Engineer: The target is a DUF3775 domain-containing protein from Paracoccaceae: MPEIHPDIVAQVILLAREAEDSGSSTARAELSAFIAGLTEDDALALVAIAWIGRESFAPEEWDEALSTARDEARSPTESYLAGLPQLAGYLEDGLEALGISAGEAEEDLM

The starting nanobody, numbered sequentially along its chain, is: QVQLQESGGGLVQAGGSLRLSCAASGNISSINYMGWYRQAPGKEREFVAAIIRDGTPYYADSVKGRFTISRDNAKNTVYLQMNSLKPEDTAVYYCASNARLYWGQGTQVTVSS

Folding the sequences together gives this model.
């Protein structure tokens, strides 16, 4: 199960949705900055959640997804994540698959 | 539980400079990111610049090359040096921590043509 605080994931979802909806380089810079400020463990957890949301891993494969994210990191995590065109949707779907309400987490930040 | 206090705003002619400061207090160990946002009249608040814990800065394209964000960790203070100011930089500038979680009260910057 992910150890990243749900509020952090919700923040990334909101920033990613804004970047996706606007297409703005300003919104993408904000998203990249927030992810870059996270601990390595939190950033890798985001990758694993996104991979589960895009169905590259099942939710039961959390440990495998996280291990893969750690072992195969080849670029800064913020660059990778900010480059995913559906990041917000992947994270929302990943949280849902893992049994965490994406809507409630986002509401706490609004 | 983070408190942010901005200062340094004012009136300046186009082409001029200002330096904004944001002092943080409270649970400062929880701050991963400090940044500046701005809101012009009738517009939504927009990202300007951020600096993360290791000192790496990030900028909106509209300010890149003109604004510089920096920090003094001993004082828990972040600075925004604003050079080559333009009338379109006129806005209330807000300090924020951890992206949009905690906000200061804002400081007015007015750039006259």
């Amino acid at each position: 199960m992910p150890e990243i605080h749900p509020d952090i994931v919700a923040q990334v979802i909101l920033l990613a949705r804004e970047a996706e909806d606007s297409g703005s380089s300003t919104a993408r810079a904000e998203l990249s900055a927030f992810i870059a400020g996270l601990t390595e463990d939190d950033a890798l957890a985001l990758v694993a959640i996104a991979w589960i949301g895009r169905e590259s891993f099942a939710p039961e494969e959390w440990d495998e997804a996280l291990s893969t994210a750690r072992d195969e990191a080849r670029s800064p995590t913020e660059s990778y994540l900010a480059g995913l065109p559906q990041l917000a949707g992947y994270l929302e779907d990943g949280l849902e698959a893992l049994g965490i309400s994406a809507g409630e987490a986002e509401e706490d930040l609004m | 539980q983070v408190q942010l206090q901005e200062s340094g705003g004012g009136l300046v002619q186009a082409g001029g400079s200002l330096r904004l400061s944001c002092a943080a207090s409270g649970n400062i160990s929880s701050i991963n990111y400090m940044g500046w946002y701005r809101q012009a009249p009738g517009k939504e608040r927009e990202f300007v610049a951020a600096i993360i814990r290791d000192g790496t800065p990030y900028y909106a394209d509209s300010v890149k090359g003109r604004f510089t964000i920096s920090r003094d960790n001993a004082k828990n203070t972040v600075y925004l040096q604003m050079n080559s100011l333009k009338p379109e930089d006129t806005a209330v500038y807000y300090c924020a921590s951890n992206a949009r979680l905690y906000w200061g009260q804002g400081t007015q910057v007015t750039v006259s043509s």

Analyst: Every effect comes from comparing predicted interfaces, so structures and outcomes alike are computed rather than measured.

Engineer: What do the binder mutations Y58H in CDR2 and R100Q in CDR3 do?

Analyst: The mutant is predicted to bind far worse and has no reliable placement. Originally, Y58 lies against target S32, A33 and A36, while R100 touches target L15 and forms salt bridges with E18 and E30. Losing that positive charge is a plausible cause, though the smaller ring at 58 may contribute. The starting design remains the template.

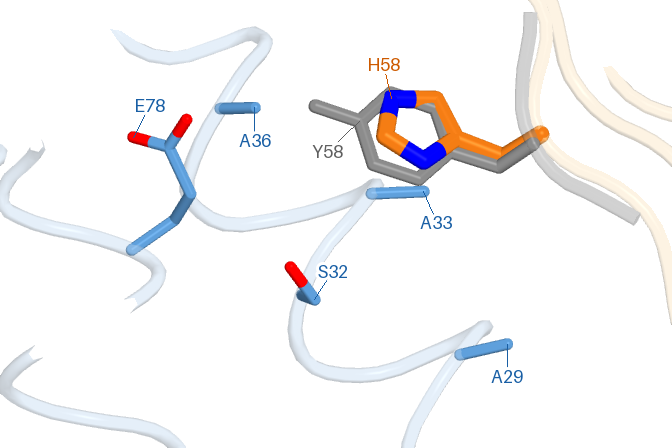
Binder Y58H beside target S32, A33 and A36, with the old side chain gray, the new one orange and target residues blue. Dashes in these pictures mark polar contacts in a single prediction; some don't hold up in repeat predictions, and the text doesn't count them.

Engineer: What about N32Y and Y33L in CDR1, with Y58F?

Analyst: The modelled interface improves, and this becomes the template. N32 only grazes target G37, whereas Y32 rests against G37 and L38. L33 keeps the contacts with target A33 and F34, and F58 keeps those of Y58. The added packing may outweigh CDR3's lost contacts with target Q11, but no mutation is isolated.

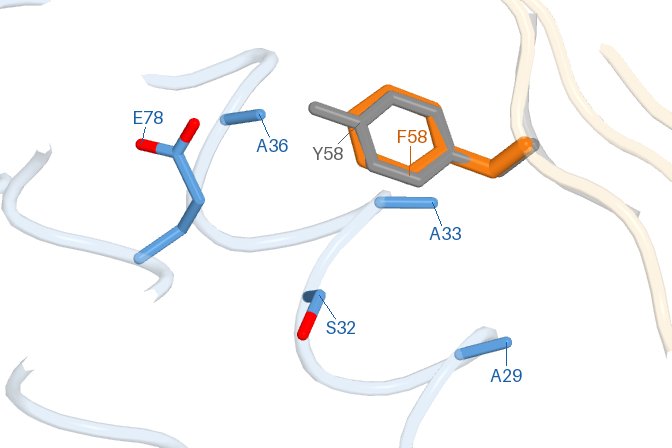
Binder Y58F near target S32, A33 and A36.

Engineer: How does that template respond to L33E and R100K?

Analyst: It becomes a much poorer predicted binder, and the pose moves. Binder position 33 leaves target A33 and F34 for a salt bridge with target R54 and a hydrogen bond to Y80. K100 finds no stable partner, so the new polar contacts apparently cannot replace the original ones.

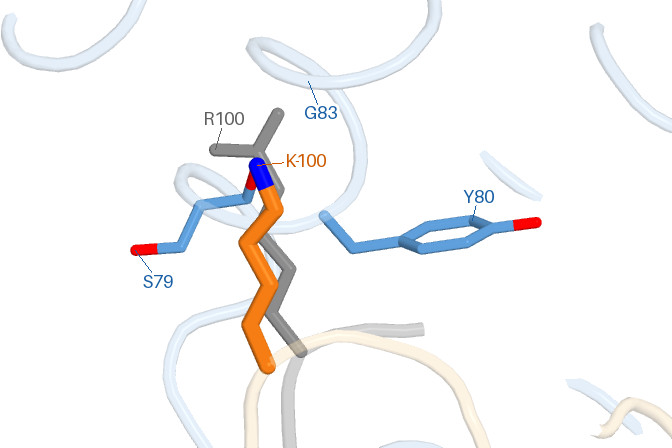
Binder R100K near target S79, Y80 and G83, with the old binder laid onto the new pose.

Engineer: And L33Q, F58W and R100K together?

Analyst: That set is computed to be strongly unfavorable. K100 keeps both salt bridges, and W58 adds a contact with target E78. Q33, however, trades packing against target A33 and F34 for a hydrogen bond to the A33 backbone. Lost nonpolar contact may be the cost, although the other mutations cannot be cleared.

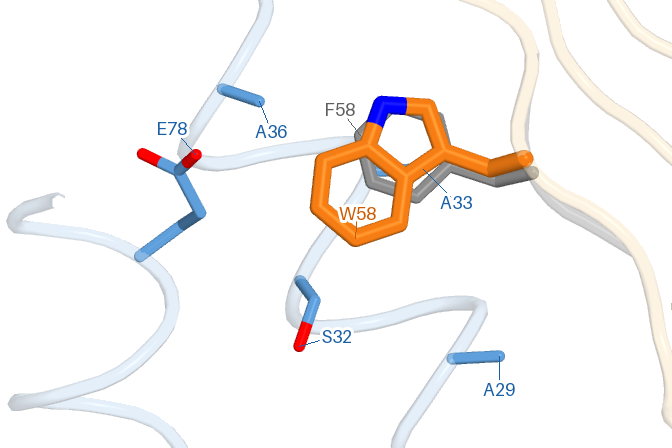
Binder F58W with target S32, A33, A36 and E78.

Engineer: What happens with Y32W, plus I52V in CDR2?

Analyst: This mutant is predicted to bind better, and both mutations enter the template. W32 reaches target F34 as well as G37 and L38, while the smaller V52 still covers target A36 and G37. Broader aromatic packing is a reasonable explanation, but the valine's share is unknown.

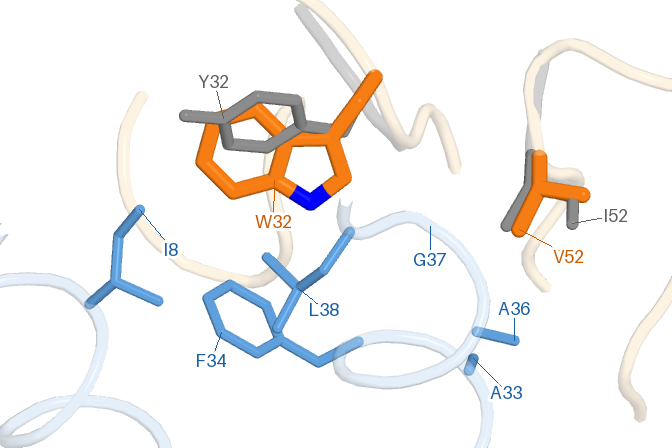
Binder Y32W and I52V among target F34, A36, G37 and L38.

Engineer: How do V52A, Y59R and R100V fare?

Analyst: The modelled interface deteriorates sharply, leaving no trustworthy pose. Valine cannot form R100's salt bridges with target E18 and E30, and alanine offers less surface to target A36 and G37. Y59R adds charge at a CDR2 position that only brushes target A29. Any of these could contribute.

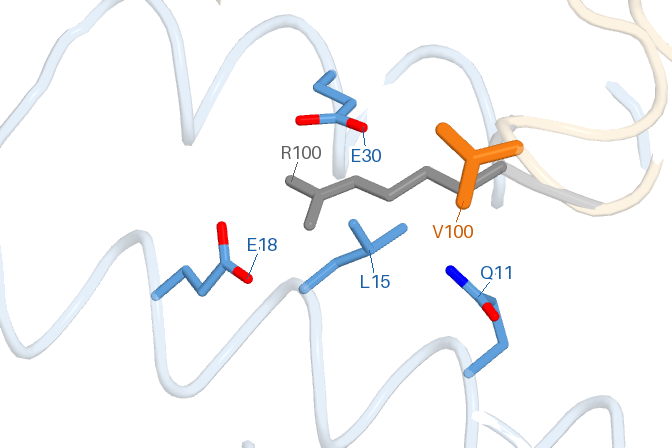
Binder R100V near target E18 and E30, with the mutant laid onto the earlier design's pose.

Engineer: What is the result of L33F with F58H?

Analyst: It is a poorer predicted binder. F33 still meets target A33 and F34, but H58 retains only target A33, losing S32 and A36. Binder V52 also loses target A36. A new hydrogen bond from binder R53 to the target G37 backbone seems insufficient to offset the thinner packing along this helix.

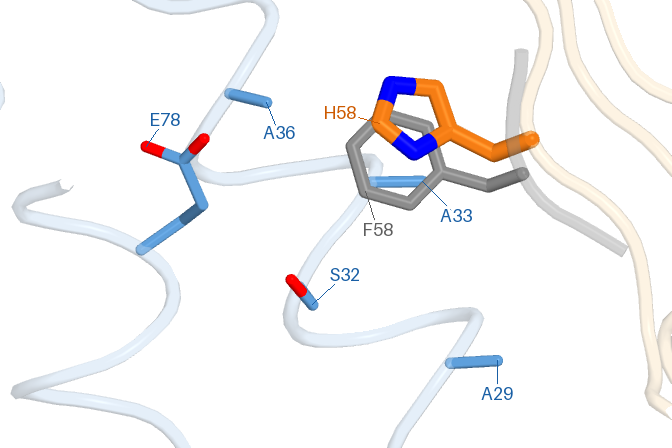
Binder F58H alongside target S32, A33 and A36.

Engineer: Suppose the mutations are W32Y, L33E and F58L.

Analyst: They are predicted to be highly deleterious, and the binder's placement becomes uncertain. In the template, these positions cover much of the target stretch from S32 to L38. Glutamate is probably ill suited to the nonpolar target A33 and F34, and leucine removes the flat ring at 58, but their effects cannot be separated.

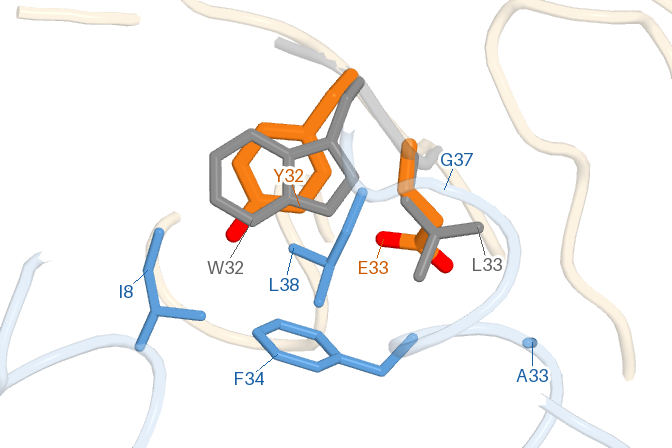
Binder W32Y and L33E near target A33, F34, G37 and L38, with the mutant laid onto the earlier design's pose.

Engineer: What about L33F with N98I in CDR3?

Analyst: Predicted binding is far worse. F33 keeps target A33 and F34, and I98, like the asparagine, hardly reaches F34. Binder V52 again loses target A36, but the contacts do not explain so large a decline.

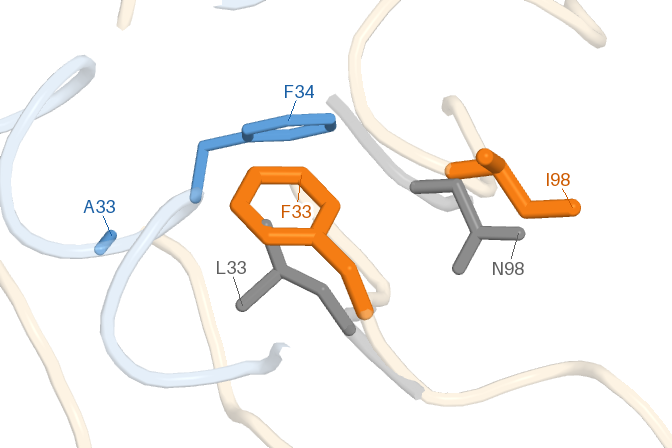
Binder L33F and N98I beside target A33 and F34.

Engineer: And A50L with F58Y, both in CDR2?

Analyst: The pair is computed to be very unfavorable. Binder A50 only skims target A33, whereas L50 presses against both A33 and E30. Y58 keeps the same partners as F58. Leucine may crowd target E30, an acid that binder Y37 and R100 engage in the template, though the added hydroxyl at 58 could also matter.

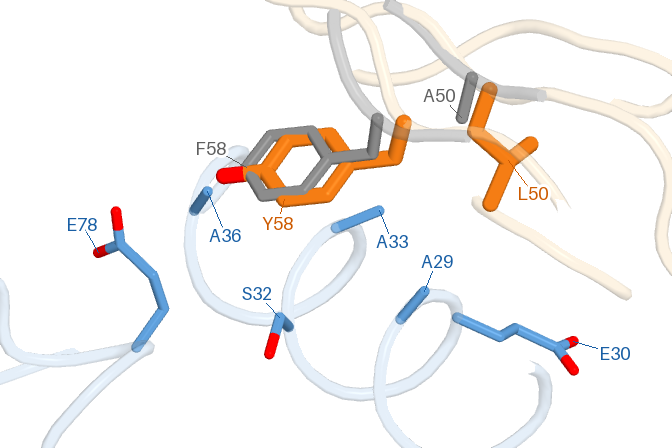
Binder F58Y and A50L with target E30, S32, A33 and A36.

Engineer: What do L33F and R100H give?

Analyst: A much poorer predicted binder. H100 hydrogen bonds to target E30, but the salt bridges to E18 and E30 are gone. Histidine is shorter than arginine and mostly neutral, so it probably suits this acidic pair poorly. F33 keeps leucine's partners, while binder V52 loses target A36.

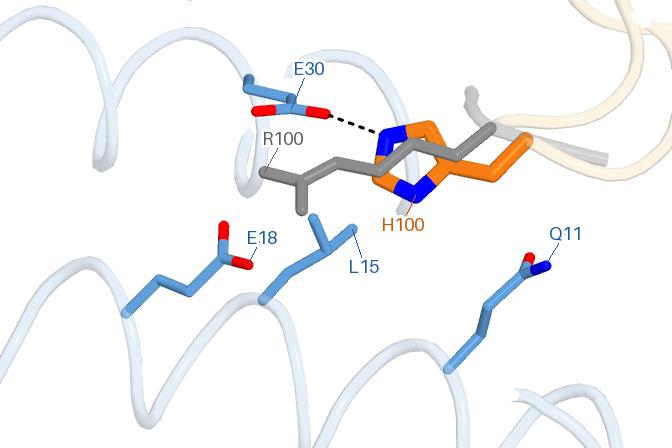
Binder R100H near target L15, E18 and E30.

Engineer: How about L33V and R100I?

Analyst: The modelled interface deteriorates severely, with no dependable pose to inspect. Isoleucine has no charge to offer target E18 and E30, and valine has less reach than leucine toward target A33 and F34. Both are plausible causes.

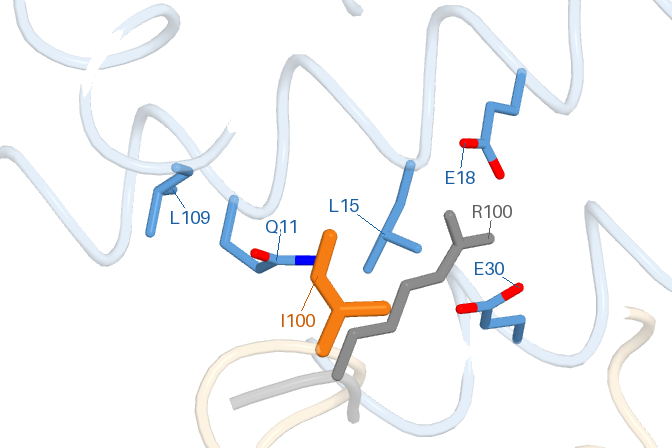
Binder R100I with target Q11, L15, E18 and E30.

Engineer: What follows from L33A, V52A and R100F?

Analyst: This mutant is predicted to bind far worse, in a shifted pose. Both new alanines make only glancing contact around target A36, and F100 sits against target F34 instead of pairing with the acids. Binder W32 loses target F34 and gains T39, while binder F47 loses target T26 and gains A33. Removing bulk and charge together seems to let the binder slide.

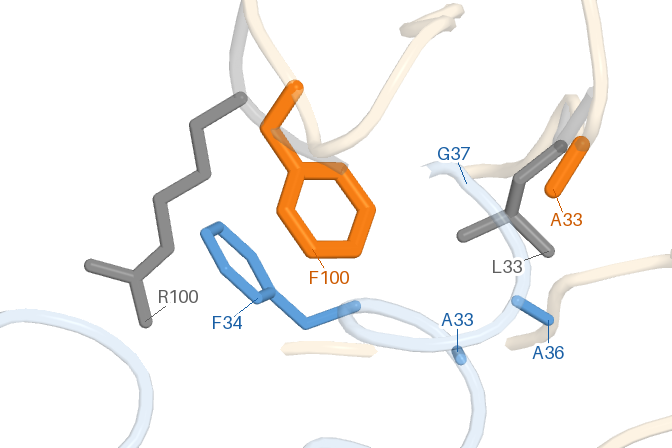
Binder R100F and L33A near target A33, F34, A36 and G37, with the old binder laid onto the new pose.

Engineer: And W32N, L33F and F58Y?

Analyst: The combination is predicted to be deleterious. N32 keeps target G37 but gives up F34 and L38, and F33 retains leucine's contacts. Y58 gains a hydrogen bond to target E78, and binder V52 picks up target A33. Those gains apparently fall short, which is consistent with an aromatic ring being useful at binder position 32.

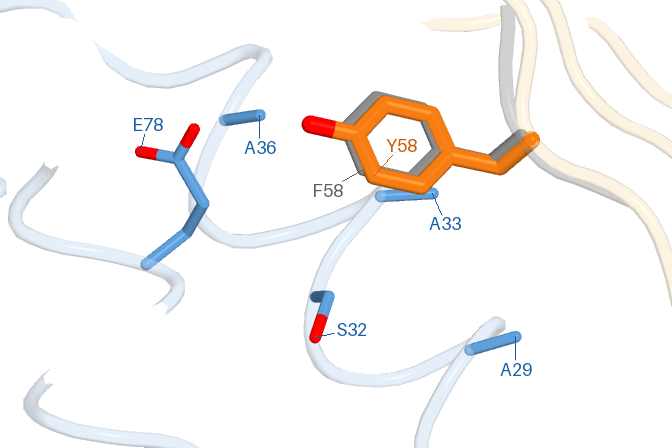
Binder F58Y beside target S32, A33, A36 and E78.

Engineer: What do N98D and A99V do in CDR3?

Analyst: They are computed to be strongly unfavorable. D98 remains at the fringe of target F34. Binder A99 contacts F34, and V99 extends to target L15 and E30 as well. Valine may crowd the salt-bridge region, or aspartate may be repelled by the target's acids, but the contacts do not settle it.

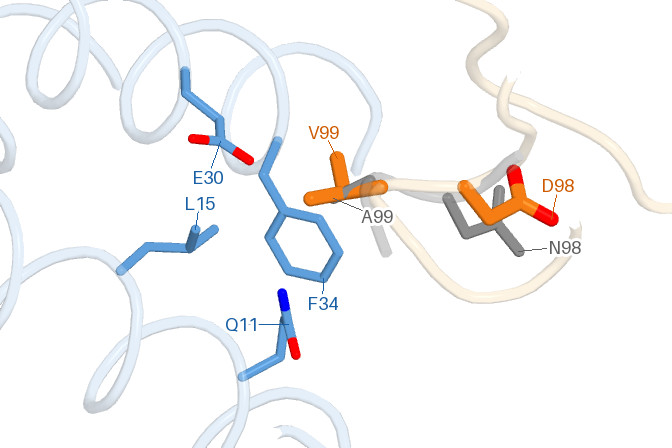
Binder A99V and N98D among target Q11, L15, E30 and F34.

Engineer: What about W32Y, Y59F and L101E?

Analyst: This is a better predicted binder, and it becomes the template. Y32 keeps tryptophan's contacts with target F34, G37 and L38. F59, like the tyrosine, scarcely meets target A29, and CDR3 position 101 has no consistent target contact before or after. The contacts leave the gain unexplained.

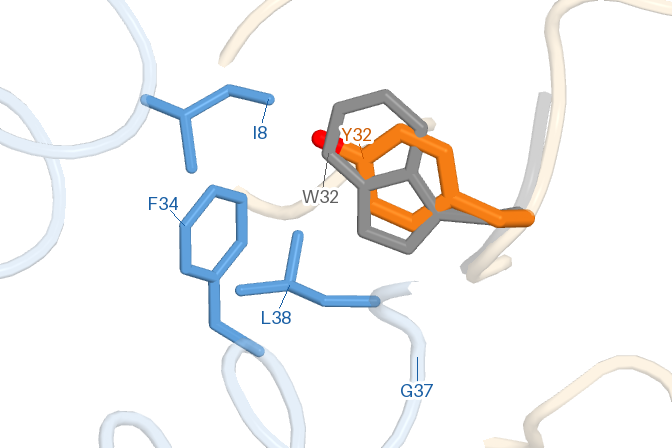
Binder W32Y with target I8, F34, G37 and L38.

Engineer: How do L33W and F58W affect that template?

Analyst: The mutant is predicted to bind worse, so neither is kept. W33 touches target A33 and hydrogen bonds to its backbone, but loses F34. W58 adds target E78 to its existing partners. The mutant with L33Q shows the same pattern, suggesting that contact with target F34 matters, though both mutants also carry F58W.

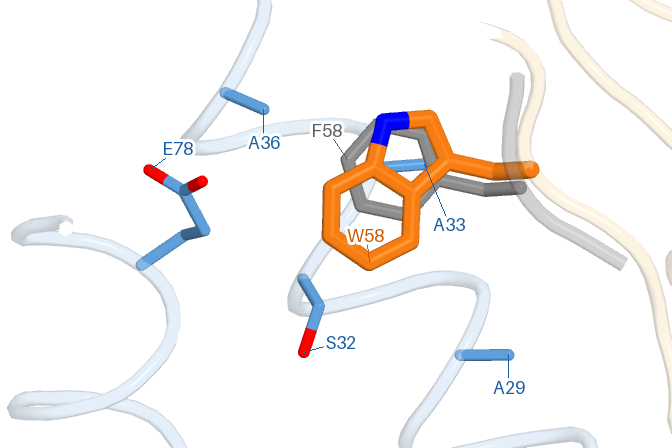
Binder F58W near target S32, A33, A36 and E78.

Engineer: Which design is best overall?

Analyst: The current template, carrying N32Y, Y33L, I52V, Y58F, Y59F and L101E. It is predicted to bind far better than the start, with a confidently modelled interface. Its sequence is: QVQLQESGGGLVQAGGSLRLSCAASGNISSIYLMGWYRQAPGKEREFVAAIVRDGTPFFADSVKGRFTISRDNAKNTVYLQMNSLKPEDTAVYYCASNAREYWGQGTQVTVSS

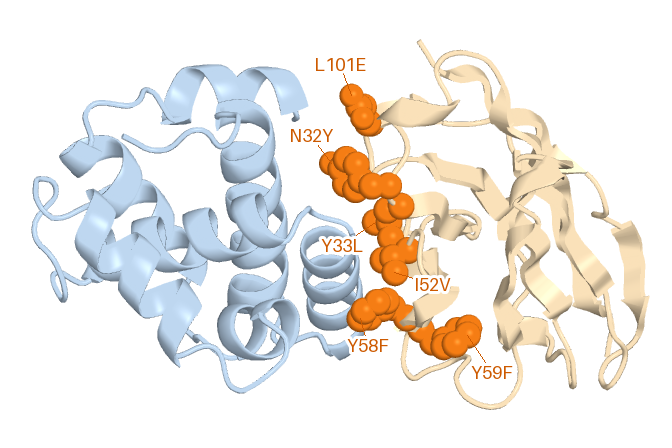
The whole final complex, with the target pale blue, the binder pale orange and side chains that differ from the start as orange spheres.

Engineer: What does this target want from a binder?

Analyst: The predictions favor nonpolar packing along the target stretch from S32 to L38. That means tyrosine or tryptophan at binder 32 against target F34, G37 and L38, leucine at 33 against target A33 and F34, valine at 52 over target A36 and G37, and phenylalanine at 58 across target S32, A33 and A36.

They also favor arginine at binder 100, bridging target E18 and E30. Every mutant replacing it is predicted to bind far worse, even with lysine, although each carries other mutations too. The framework completes the interface: binder Y37 hydrogen bonds to target E30, F47 covers target T26, A29 and E30, A60 meets target T26, and D61 hydrogen bonds to target S25.

The predictions argue against polar, shorter or aromatic replacements for binder L33, histidine or tryptophan at 58, and extra bulk at binder A50 and A99, with the caution that all these come from combined mutations. Added contacts repeatedly accompany poorer predicted binding, so preserving the nonpolar fit and the arginine's salt bridges appears to count for more than reaching new target residues.